The target was an Arm DNA-binding domain-containing protein from Bordetella hinzii, possibly a single domain of it.

Target sequence: MPIQVVPLTDARCRRAAFKLGGKNKLPDGGGLYLELKPNGSKTWRMRYVRPSTGKESTLTFGNYPAVSLAAAREKRAEAERKIAAGQDPDLKAAAPPPPPPPATTACRRTPSR

Starting antibody Fv: VH: QVQLQQPGAEVVKPGASVRLSCKASGYTFTDYFMNWVKQRPGQGLEWIGNIVLRTGRINHNEKFKSKATLTADTSSSTAYMQLSSLTSDDSAVYYCARPTRYIGSFAYWGQGTTLTVSS VL: DVQMTQSPASLSVSVGETVTITCRASENIDDALAWYQQKQGKSPQLLVYAADSLLAGVPSRFSGSGSGTQYSLKINSLQSEDFGSYYCQHSYDRVRTFGSGTKLEIK

Co-folded model of the target and the binder:
């Protein structure tokens, strides 16, 4: 059963501030949250499970307010579509397509000389 | 709703093999890994391994590599674990368990199958 | 492989007390840490994921905390239904490792 969260509002994102010893990850749902940092920056993150490995990992979508709440939700939705298709939304972790089979079956013996 | 159905009990003789089943419902079976967990009476939880249902790949705890064989039948949405060369050490409850897309730990568990290896 | 060290192995406490169970990973697991409760004769139940996120329906007296290699589960104002066994587990890589467990008993 997934965690039940009240989705964020833009007002909540704007007013939120880092609290020493407090709660500094503000969830929006579907693994998306706003991370409040001591330096005052607010970063959109999305926790997810890598489809090929099962490893828990996190995407970074950029900083609020340059990345708005609506934009972060769009990025989450795109990542969710890739995950549902079995694709890793993290470009560095995504496996490239397998190379074509080696040309060993097409290899012809060349006479020496 | 997500459900993982396991038989409640199996009784088998030493030296035999047994195939334990875990029938999934309420979701798209191939979208998630299926995990298996062992618990001996009065003991803790041991992860046995999982199967990546989209590809058939197996990840396993090395302790169980030669003991447990993980398979699945996607047409019946059923995962299987075969345990071979059974001894009394294999008497335990065996659970199947499933993560979510953003929770890599096990949000859903079967009820467990109690395996008794008895002469 | 990531090793998980859980302590204590058991606790004997009274209703209303506050308890803390700890779990140490052998390397940074980036908050990929879960806590389970298991009552006798039942399947384990996920309480906390991602180190500090409570699963829906879990009472607010439970809280997870920690980062890096050290993690804790805290139960405030313990209730009679909270007795049972507790396990941590990492999900940092392809494998899963459970802690050895903590049995929480009524004093």
């Amino acid at each position: 059963m997934p965690i039940q969260v009240v989705p964020l509002t833009d007002a909540r994102c704007r007013r939120a501030a880092f609290k020493l010893g407090g709660k500094n990850k503000l969830p929006d749902g579907g693994g998306l949250y706003l991370e409040l940092k001591p330096n005052g920056s607010k970063t959109w993150r999305m926790r997810y499970v890598r489809p090929s490995t099962g490893k828990e990992s996190t995407l970074t979508f950029g900083n609020y307010p340059a990345v708005s709440l609506a934009a972060a939700r769009e990025k989450r939705a795109e990542a969710e579509r890739k995950i549902a298709a079995g694709q890793d939304p993290d470009l560095k972790a995504a496996a490239p397509p397998p190379p074509p089979p080696p040309a060993t079956t097409a290899c012809r013996r060349t006479p020496s000389r | 709703q997500v459900q993982l159905q396991q038989p409640g009990a199996e009784v088998v003789k030493p030296g035999a093999s047994v195939r334990l089943s875990c029938k999934a419902s309420g979701y798209t079976f191939t979208d998630y890994f299926m995990n298996w967990v062992k618990q001996r009476p009065g003991q803790g939880l041991e992860w046995i391994g999982n199967i990546v249902l989209r590809t058939g790949r197996i990840n396993h705890n090395e302790k169980f590599k030669s003991k447990a064989t993980l398979t699945a039948d996607t047409s019946s949405s059923t995962a299987y674990m075969q345990l071979s060369s059974l001894t009394s050490d294999d008497s335990a409850v065996y659970y199947c368990a499933r993560p979510t897309r953003y929770i890599g730990s096990f949000a859903y568990w079967g009820q467990g199958t109690t395996l008794t290896v008895s002469s | 492989d990531v090793q998980m060290t859980q302590s204590p192995a058991s606790l004997s406490v009274s209703v209303g007390e506050t308890v803390t169970i700890t779990c140490r990973a052998s390397e940074n697991i980036d908050d990929a840490l879960a806590w389970y409760q298991q009552k006798q004769g039942k399947s384990p139940q996920l309480l906390v994921y991602a180190a500090d996120s409570l699963l829906a329906g879990v009472p607010s007296r439970f809280s997870g905390s920690g980062s890096g290699t050290q993690y804790s589960l805290k139960i405030n104002s313990l209730q009679s239904e909270d007795f049972g066994s507790y396990y941590c587990q990492h999900s940092y890589d392809r494998v899963r490792t459970f802690g050895s467990g903590t049995k929480l008993e009524i004093k």

The site spanned the target's N-terminus, the strands and turn around R47 to E56, and a helix end near A84. Numbering is sequential along each chain; binder residues carry VH or VL, and target residues have no prefix. All structures and outcomes were computed, and none was measured in an assay.

## Step 1: VL S91P

VL S91 hydrogen-bonded to E56 through both backbone and side chain. With proline there, the binder was predicted to grip far more loosely than the baseline, the starting design. No reliable pose emerged. Proline lacks both the backbone NH and the hydroxyl, which probably undid the pairing.

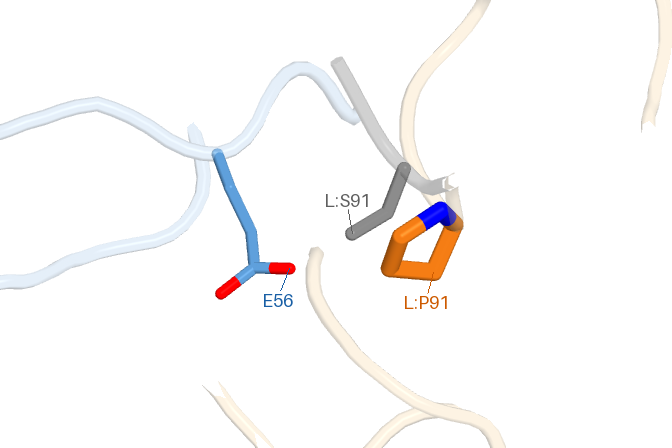
VL S91P overlaid on the earlier pose near E56, with the old side chain gray, the new one orange and the target blue. These views use one predicted model apiece and draw its polar contacts as dashes; the text follows the consensus of the predictions, so the two can differ.

## Step 2: VL Y49R + VL L55Y

VL Y49 had no steady contact, and VL L55 packed against M1. The variant showed reduced predicted binding. The arginine grazed R47, the new tyrosine found no partner, and a shifted pose lost packing on R47 and Q4. Charge repulsion near R47 may have contributed.

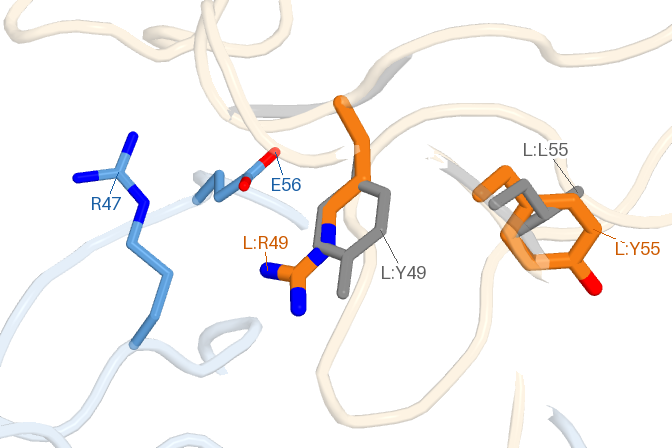
VL Y49R + VL L55Y near R47 and E56, with the old binder overlaid on the new pose.

## Step 3: VH Y102F + VH A107I

VH Y102 lay against G30 and G31, while VH A107 brushed M1. Predicted affinity increased, and the pair entered the baseline. The phenylalanine packed on G30 and Y48, and the isoleucine reached I3. Both plausibly improved nonpolar packing, though neither was tested alone.

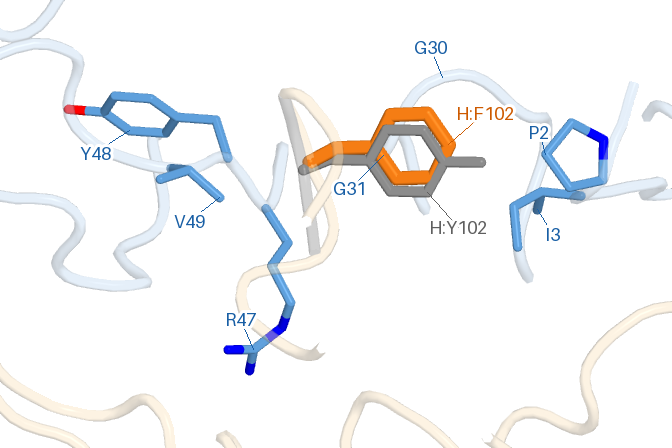
VH Y102F beside G30, G31 and Y48.

## Step 4: VL Y92F + VL D93P

VL Y92 lightly touched K55 and E56, and VL D93 grazed G54 and K55. This variant was a weaker predicted binder than the baseline. The phenylalanine only skimmed E56, the proline made no steady contact, and VL S91 lost its backbone bond to E56. Proline may have distorted the loop.

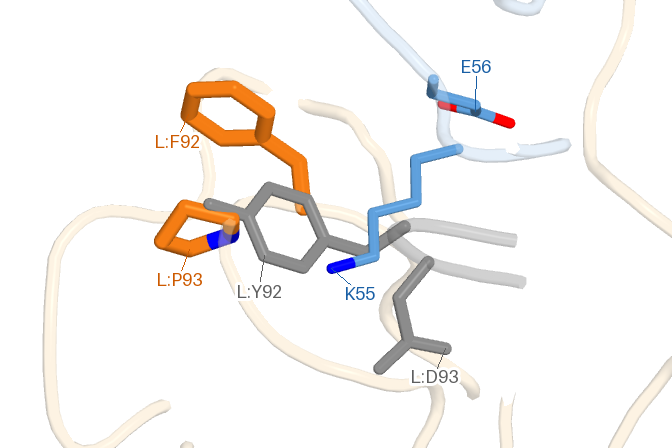
VL Y92F + VL D93P near K55 and E56.

## Step 5: VH R101I + VL Y49F

VH R101 paired its backbone with V49 and packed on I83 and A84; VL Y49 brushed I3. Predicted affinity went down. The isoleucine kept V49 and I83 but lost A84, and the phenylalanine lost I3. Either missing contact could have mattered.

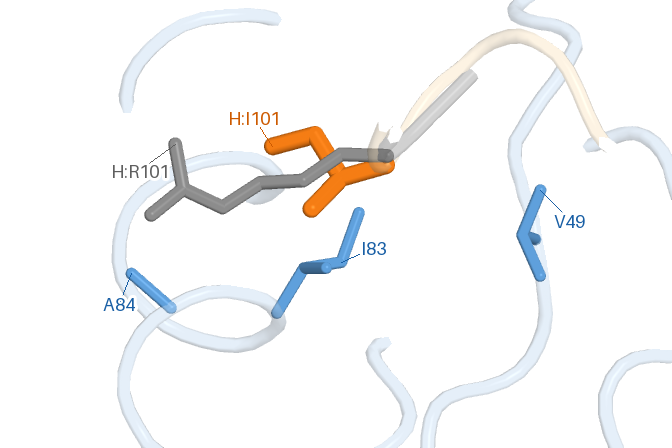
VH R101I beside V49, I83 and A84.

## Step 6: VL A56H + VL S91R

VL A56 barely reached P2 and Q4, while VL S91 hydrogen-bonded to E56. After both substitutions, the modelled grip was far looser, with no dependable pose. Arginine could complement a glutamate's charge, but may have been too bulky here; the histidine's share was unknown.

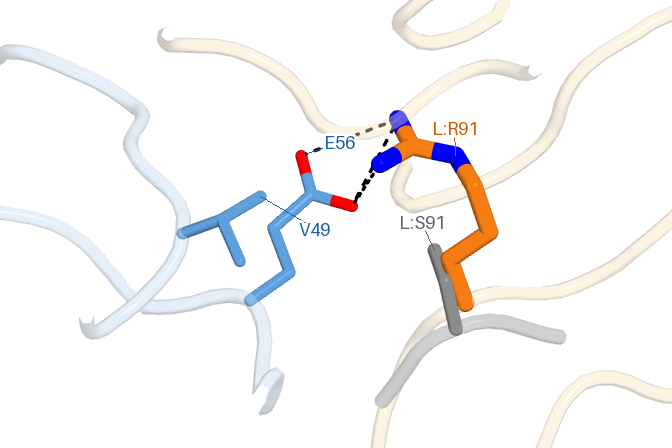
VL S91R near V49 and E56.

## Step 7: VL D30I + VL L55H

VL D30 made a backbone hydrogen bond to R47, and VL L55 now packed on I3. The variant showed reduced computed binding. The isoleucine merely grazed R47, and the histidine, VH I103 and VH I107 all lacked packing on I3. Uncovering that hydrophobic residue was a likely cost.

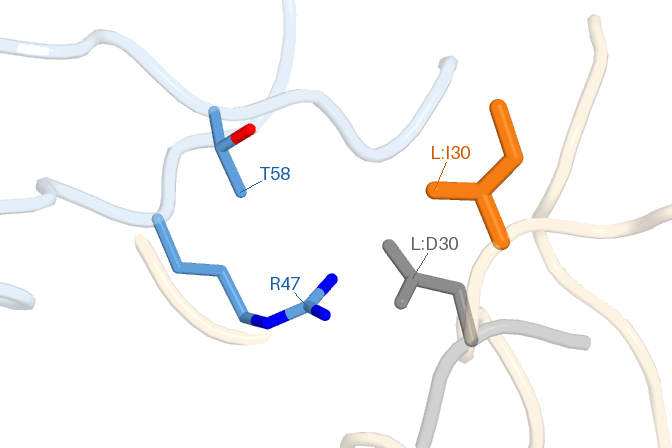
VL D30I near R47 and T58.

## Step 8: VL A32L + VL A56E

VL A32 packed on E56, and VL A56 skimmed P2 and Q4. Predicted affinity fell sharply. The leucine still touched E56 and the glutamate packed on Q4, but backbone bonds from VL S91 to E56 and VL D30 to R47 disappeared. The larger leucine may have pushed VL out of register.

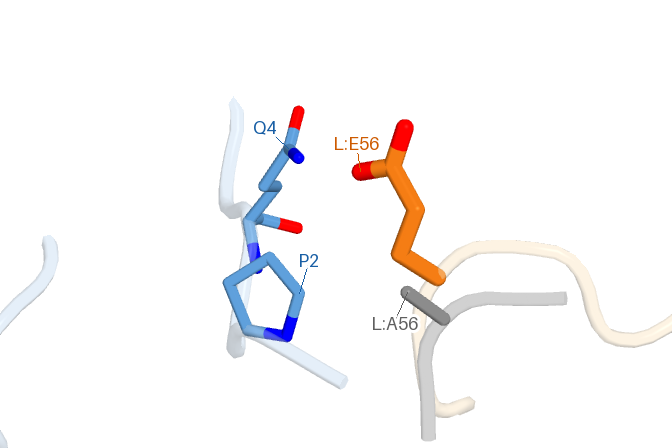
VL A56E near P2 and Q4.

## Step 9: VH F102S + VL Y49N

VH F102 rested on G30 and Y48, and VL Y49 brushed I3. The variant was a far weaker predicted binder, without a credible pose. Replacing both rings with small polar groups probably removed too much packing surface.

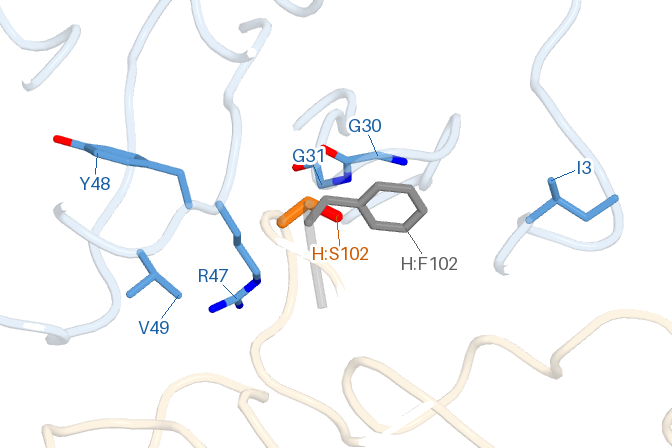
VH F102S near G30, G31 and Y48.

## Step 10: VL S91N

VL S91 held E56 by backbone and side chain. With asparagine, computed affinity dropped. The backbone bond survived, but the side chain only packed against E56. This lone substitution suggested that serine's short hydroxyl mattered in itself.

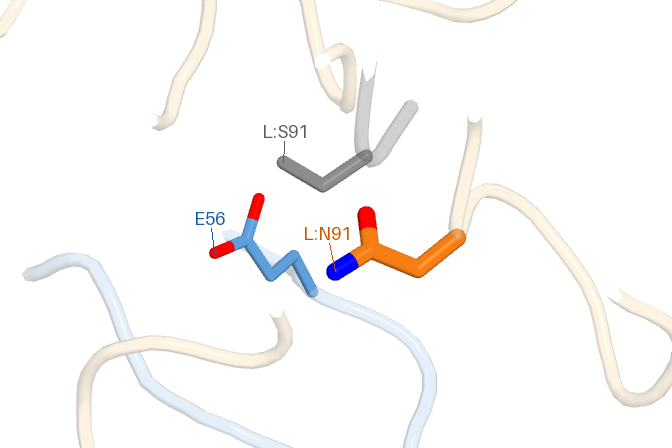
VL S91N beside E56.

## Step 11: VL D30S + VL R94W

VL D30 bonded to R47 through its backbone, and VL R94 packed on T53. With both replaced, the binder was expected to hold on more loosely. The serine had no steady contact, and the tryptophan barely met T53. As in step 7, aspartate's charge may have helped position the loop near R47.

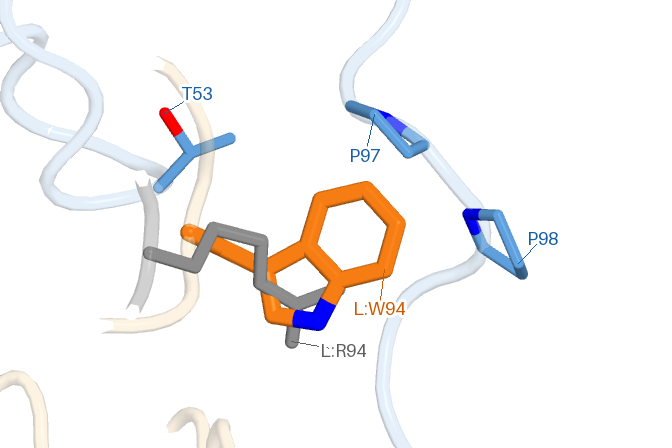
VL R94W near T53, P97 and P98.

## Step 12: VH D31S + VL S53N

Neither VH D31 nor VL S53 had a steady contact. The variant showed improved predicted binding and became the baseline. VH S31 remained free, but VL N53 hydrogen-bonded to K23, and VL D52 gained a salt bridge to that lysine. These bonds were the likelier explanation, though the substitutions were not separated.

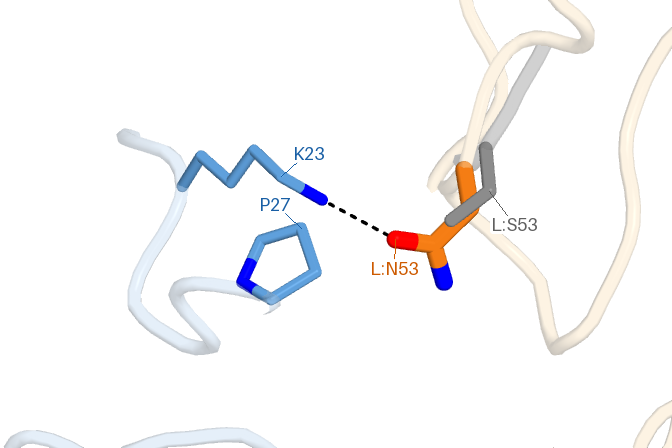
VL S53N near K23 and P27.

## Step 13: VH I103V + VL S91P

VH I103 packed on I3, and VL S91 hydrogen-bonded to E56. Modelled affinity decreased steeply. The valine retained I3, whereas the proline lost E56, and contacts with R47 and T53 vanished elsewhere. Given step 1, proline was probably the main cause.

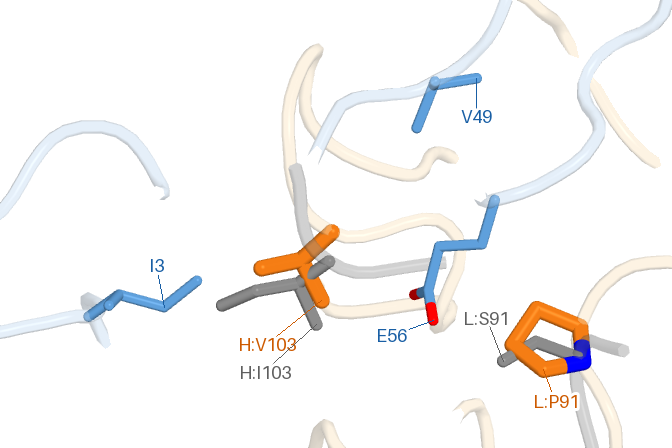
VH I103V + VL S91P near I3, V49 and E56.

## Step 14: VH L53E + VL Y92D

VH L53 had no steady contact, and VL Y92 grazed K55 and E56. This was a far weaker predicted binder, and no trustworthy pose was found. Aspartate might have repelled E56, or glutamate unsettled the VH loop; the contacts could not decide.

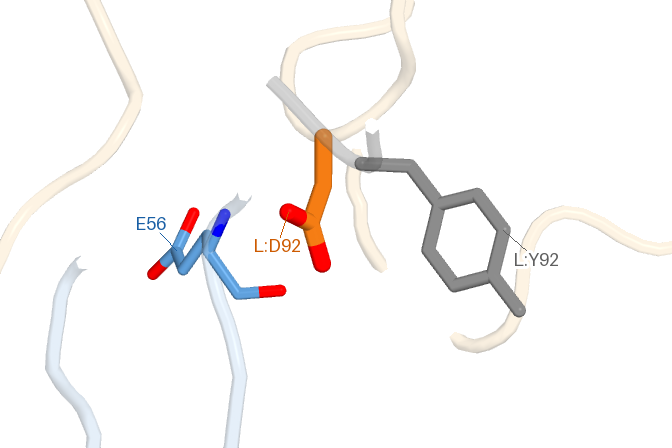
VL Y92D near E56.

## Step 15: VH R101L + VL R94G

VH R101 contacted V49, I83 and A84, while VL R94 packed on T53. Predicted affinity rose, and both substitutions were kept. Unlike isoleucine in step 5, leucine preserved all those contacts; the glycine brushed T53, G54 and K55. Leucine may have suited the nonpolar patch, but glycine's flexibility could also have helped.

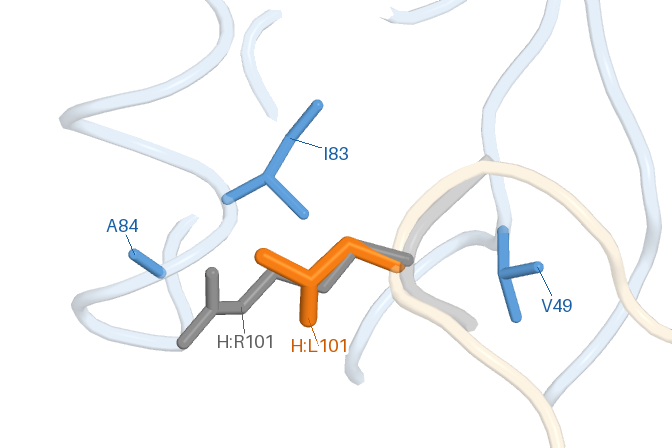
VH R101L beside V49, I83 and A84.

## Step 16: VH F102N + VH Y108A

VH F102 now packed among G30, G31, M46, Y48 and E80, and VH Y108 grazed P2. Once both were changed, the predicted grip loosened. The asparagine stayed on the glycines and bonded to G30's backbone, while the alanine had no steady contact. That bond apparently could not replace the ring's wider packing.

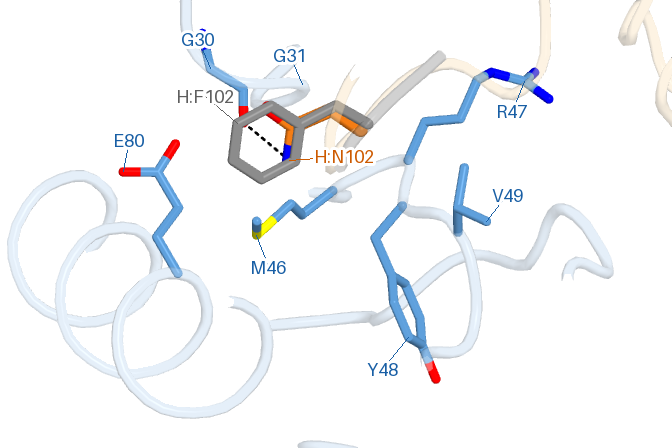
VH F102N near G30, G31, M46, Y48 and E80.

## Step 17: VH R57A + VH F102N

VH R57 hydrogen-bonded to the backbone of S52, and VH F102 occupied the same pocket. The variant showed greatly reduced predicted binding. The asparagine behaved as before, and the alanine lost S52. The steeper fall than in step 16 suggested that VH R57 mattered more than VH Y108.

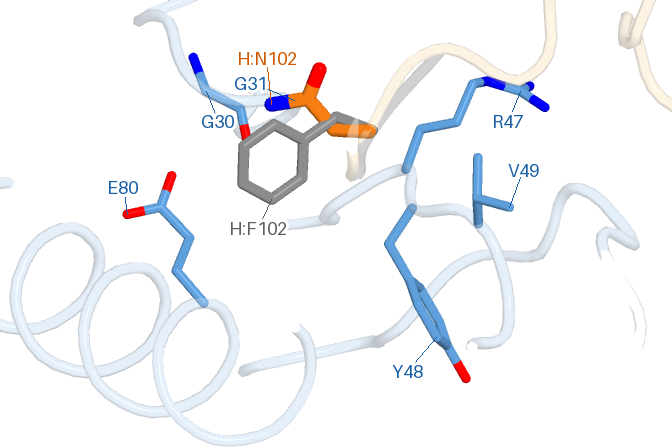
VH F102N near G30, G31, Y48 and E80, with the old binder overlaid on the new pose.

## Step 18: VH V52L

VH V52 barely reached P51. With leucine, computed affinity increased, and the substitution was retained. The longer side chain packed on P51, probably seating the loop more snugly. In the shifted pose, VH T55 packed on P51 and bonded to its backbone, and VH S31 took over VH R54's bond to the backbone of A84.

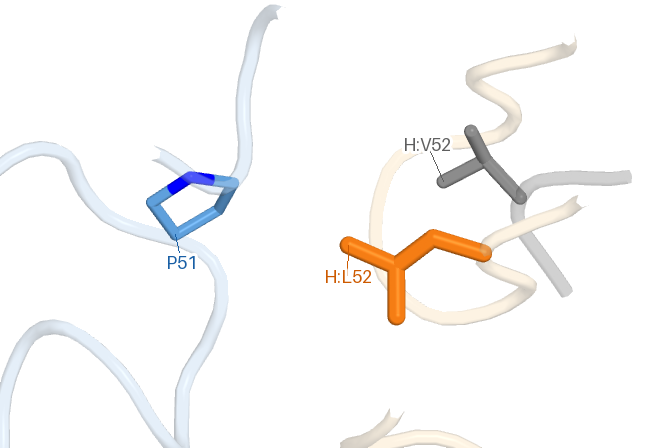
VH V52L beside P51.

## What the predictions favored

The best design carried VH D31S + VH V52L + VH R101L + VH Y102F + VH A107I + VL S53N + VL R94G. It was predicted to bind far better than the start, with a confidently modelled interface.

Final design: VH: QVQLQQPGAEVVKPGASVRLSCKASGYTFTSYFMNWVKQRPGQGLEWIGNILLRTGRINHNEKFKSKATLTADTSSSTAYMQLSSLTSDDSAVYYCARPTLFIGSFIYWGQGTTLTVSS VL: DVQMTQSPASLSVSVGETVTITCRASENIDDALAWYQQKQGKSPQLLVYAADNLLAGVPSRFSGSGSGTQYSLKINSLQSEDFGSYYCQHSYDGVRTFGSGTKLEIK

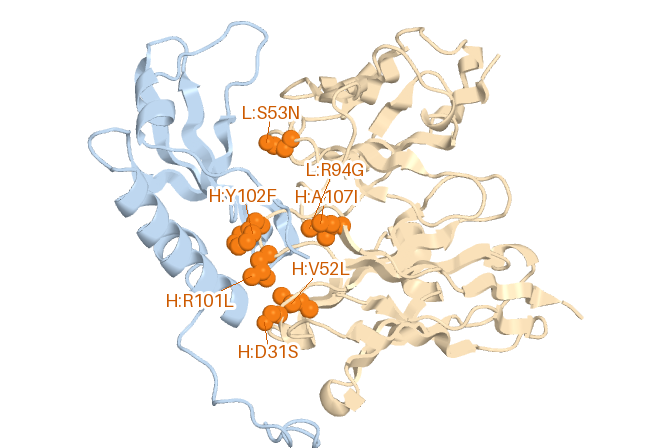
The final complex, with the target pale blue, the binder pale orange and side chains differing from the start as orange spheres.

The predictions favored backbone pairing with Y48, V49 and E56, supported by nonpolar packing. That meant phenylalanine at VH 102 between G30 and Y48, leucine at VH 101 against I83 and A84, leucine at VH 52 on P51, and aliphatic residues at VH 103, VH 107 and VL 55 around I3. Favored polar partners were serine at VL 91 for E56, aspartate at VL 30 near R47, VL D52 and VL N53 for K23, and arginine at VH 57 by S52.

Only the preferences at VL 91 and VH 52 rested on single substitutions. The predictions argued against proline or larger side chains at VL 91 and, less certainly, against small polar residues at VH 102, bulk at VL 32, and changes that uncovered I3 or put an acid beside E56.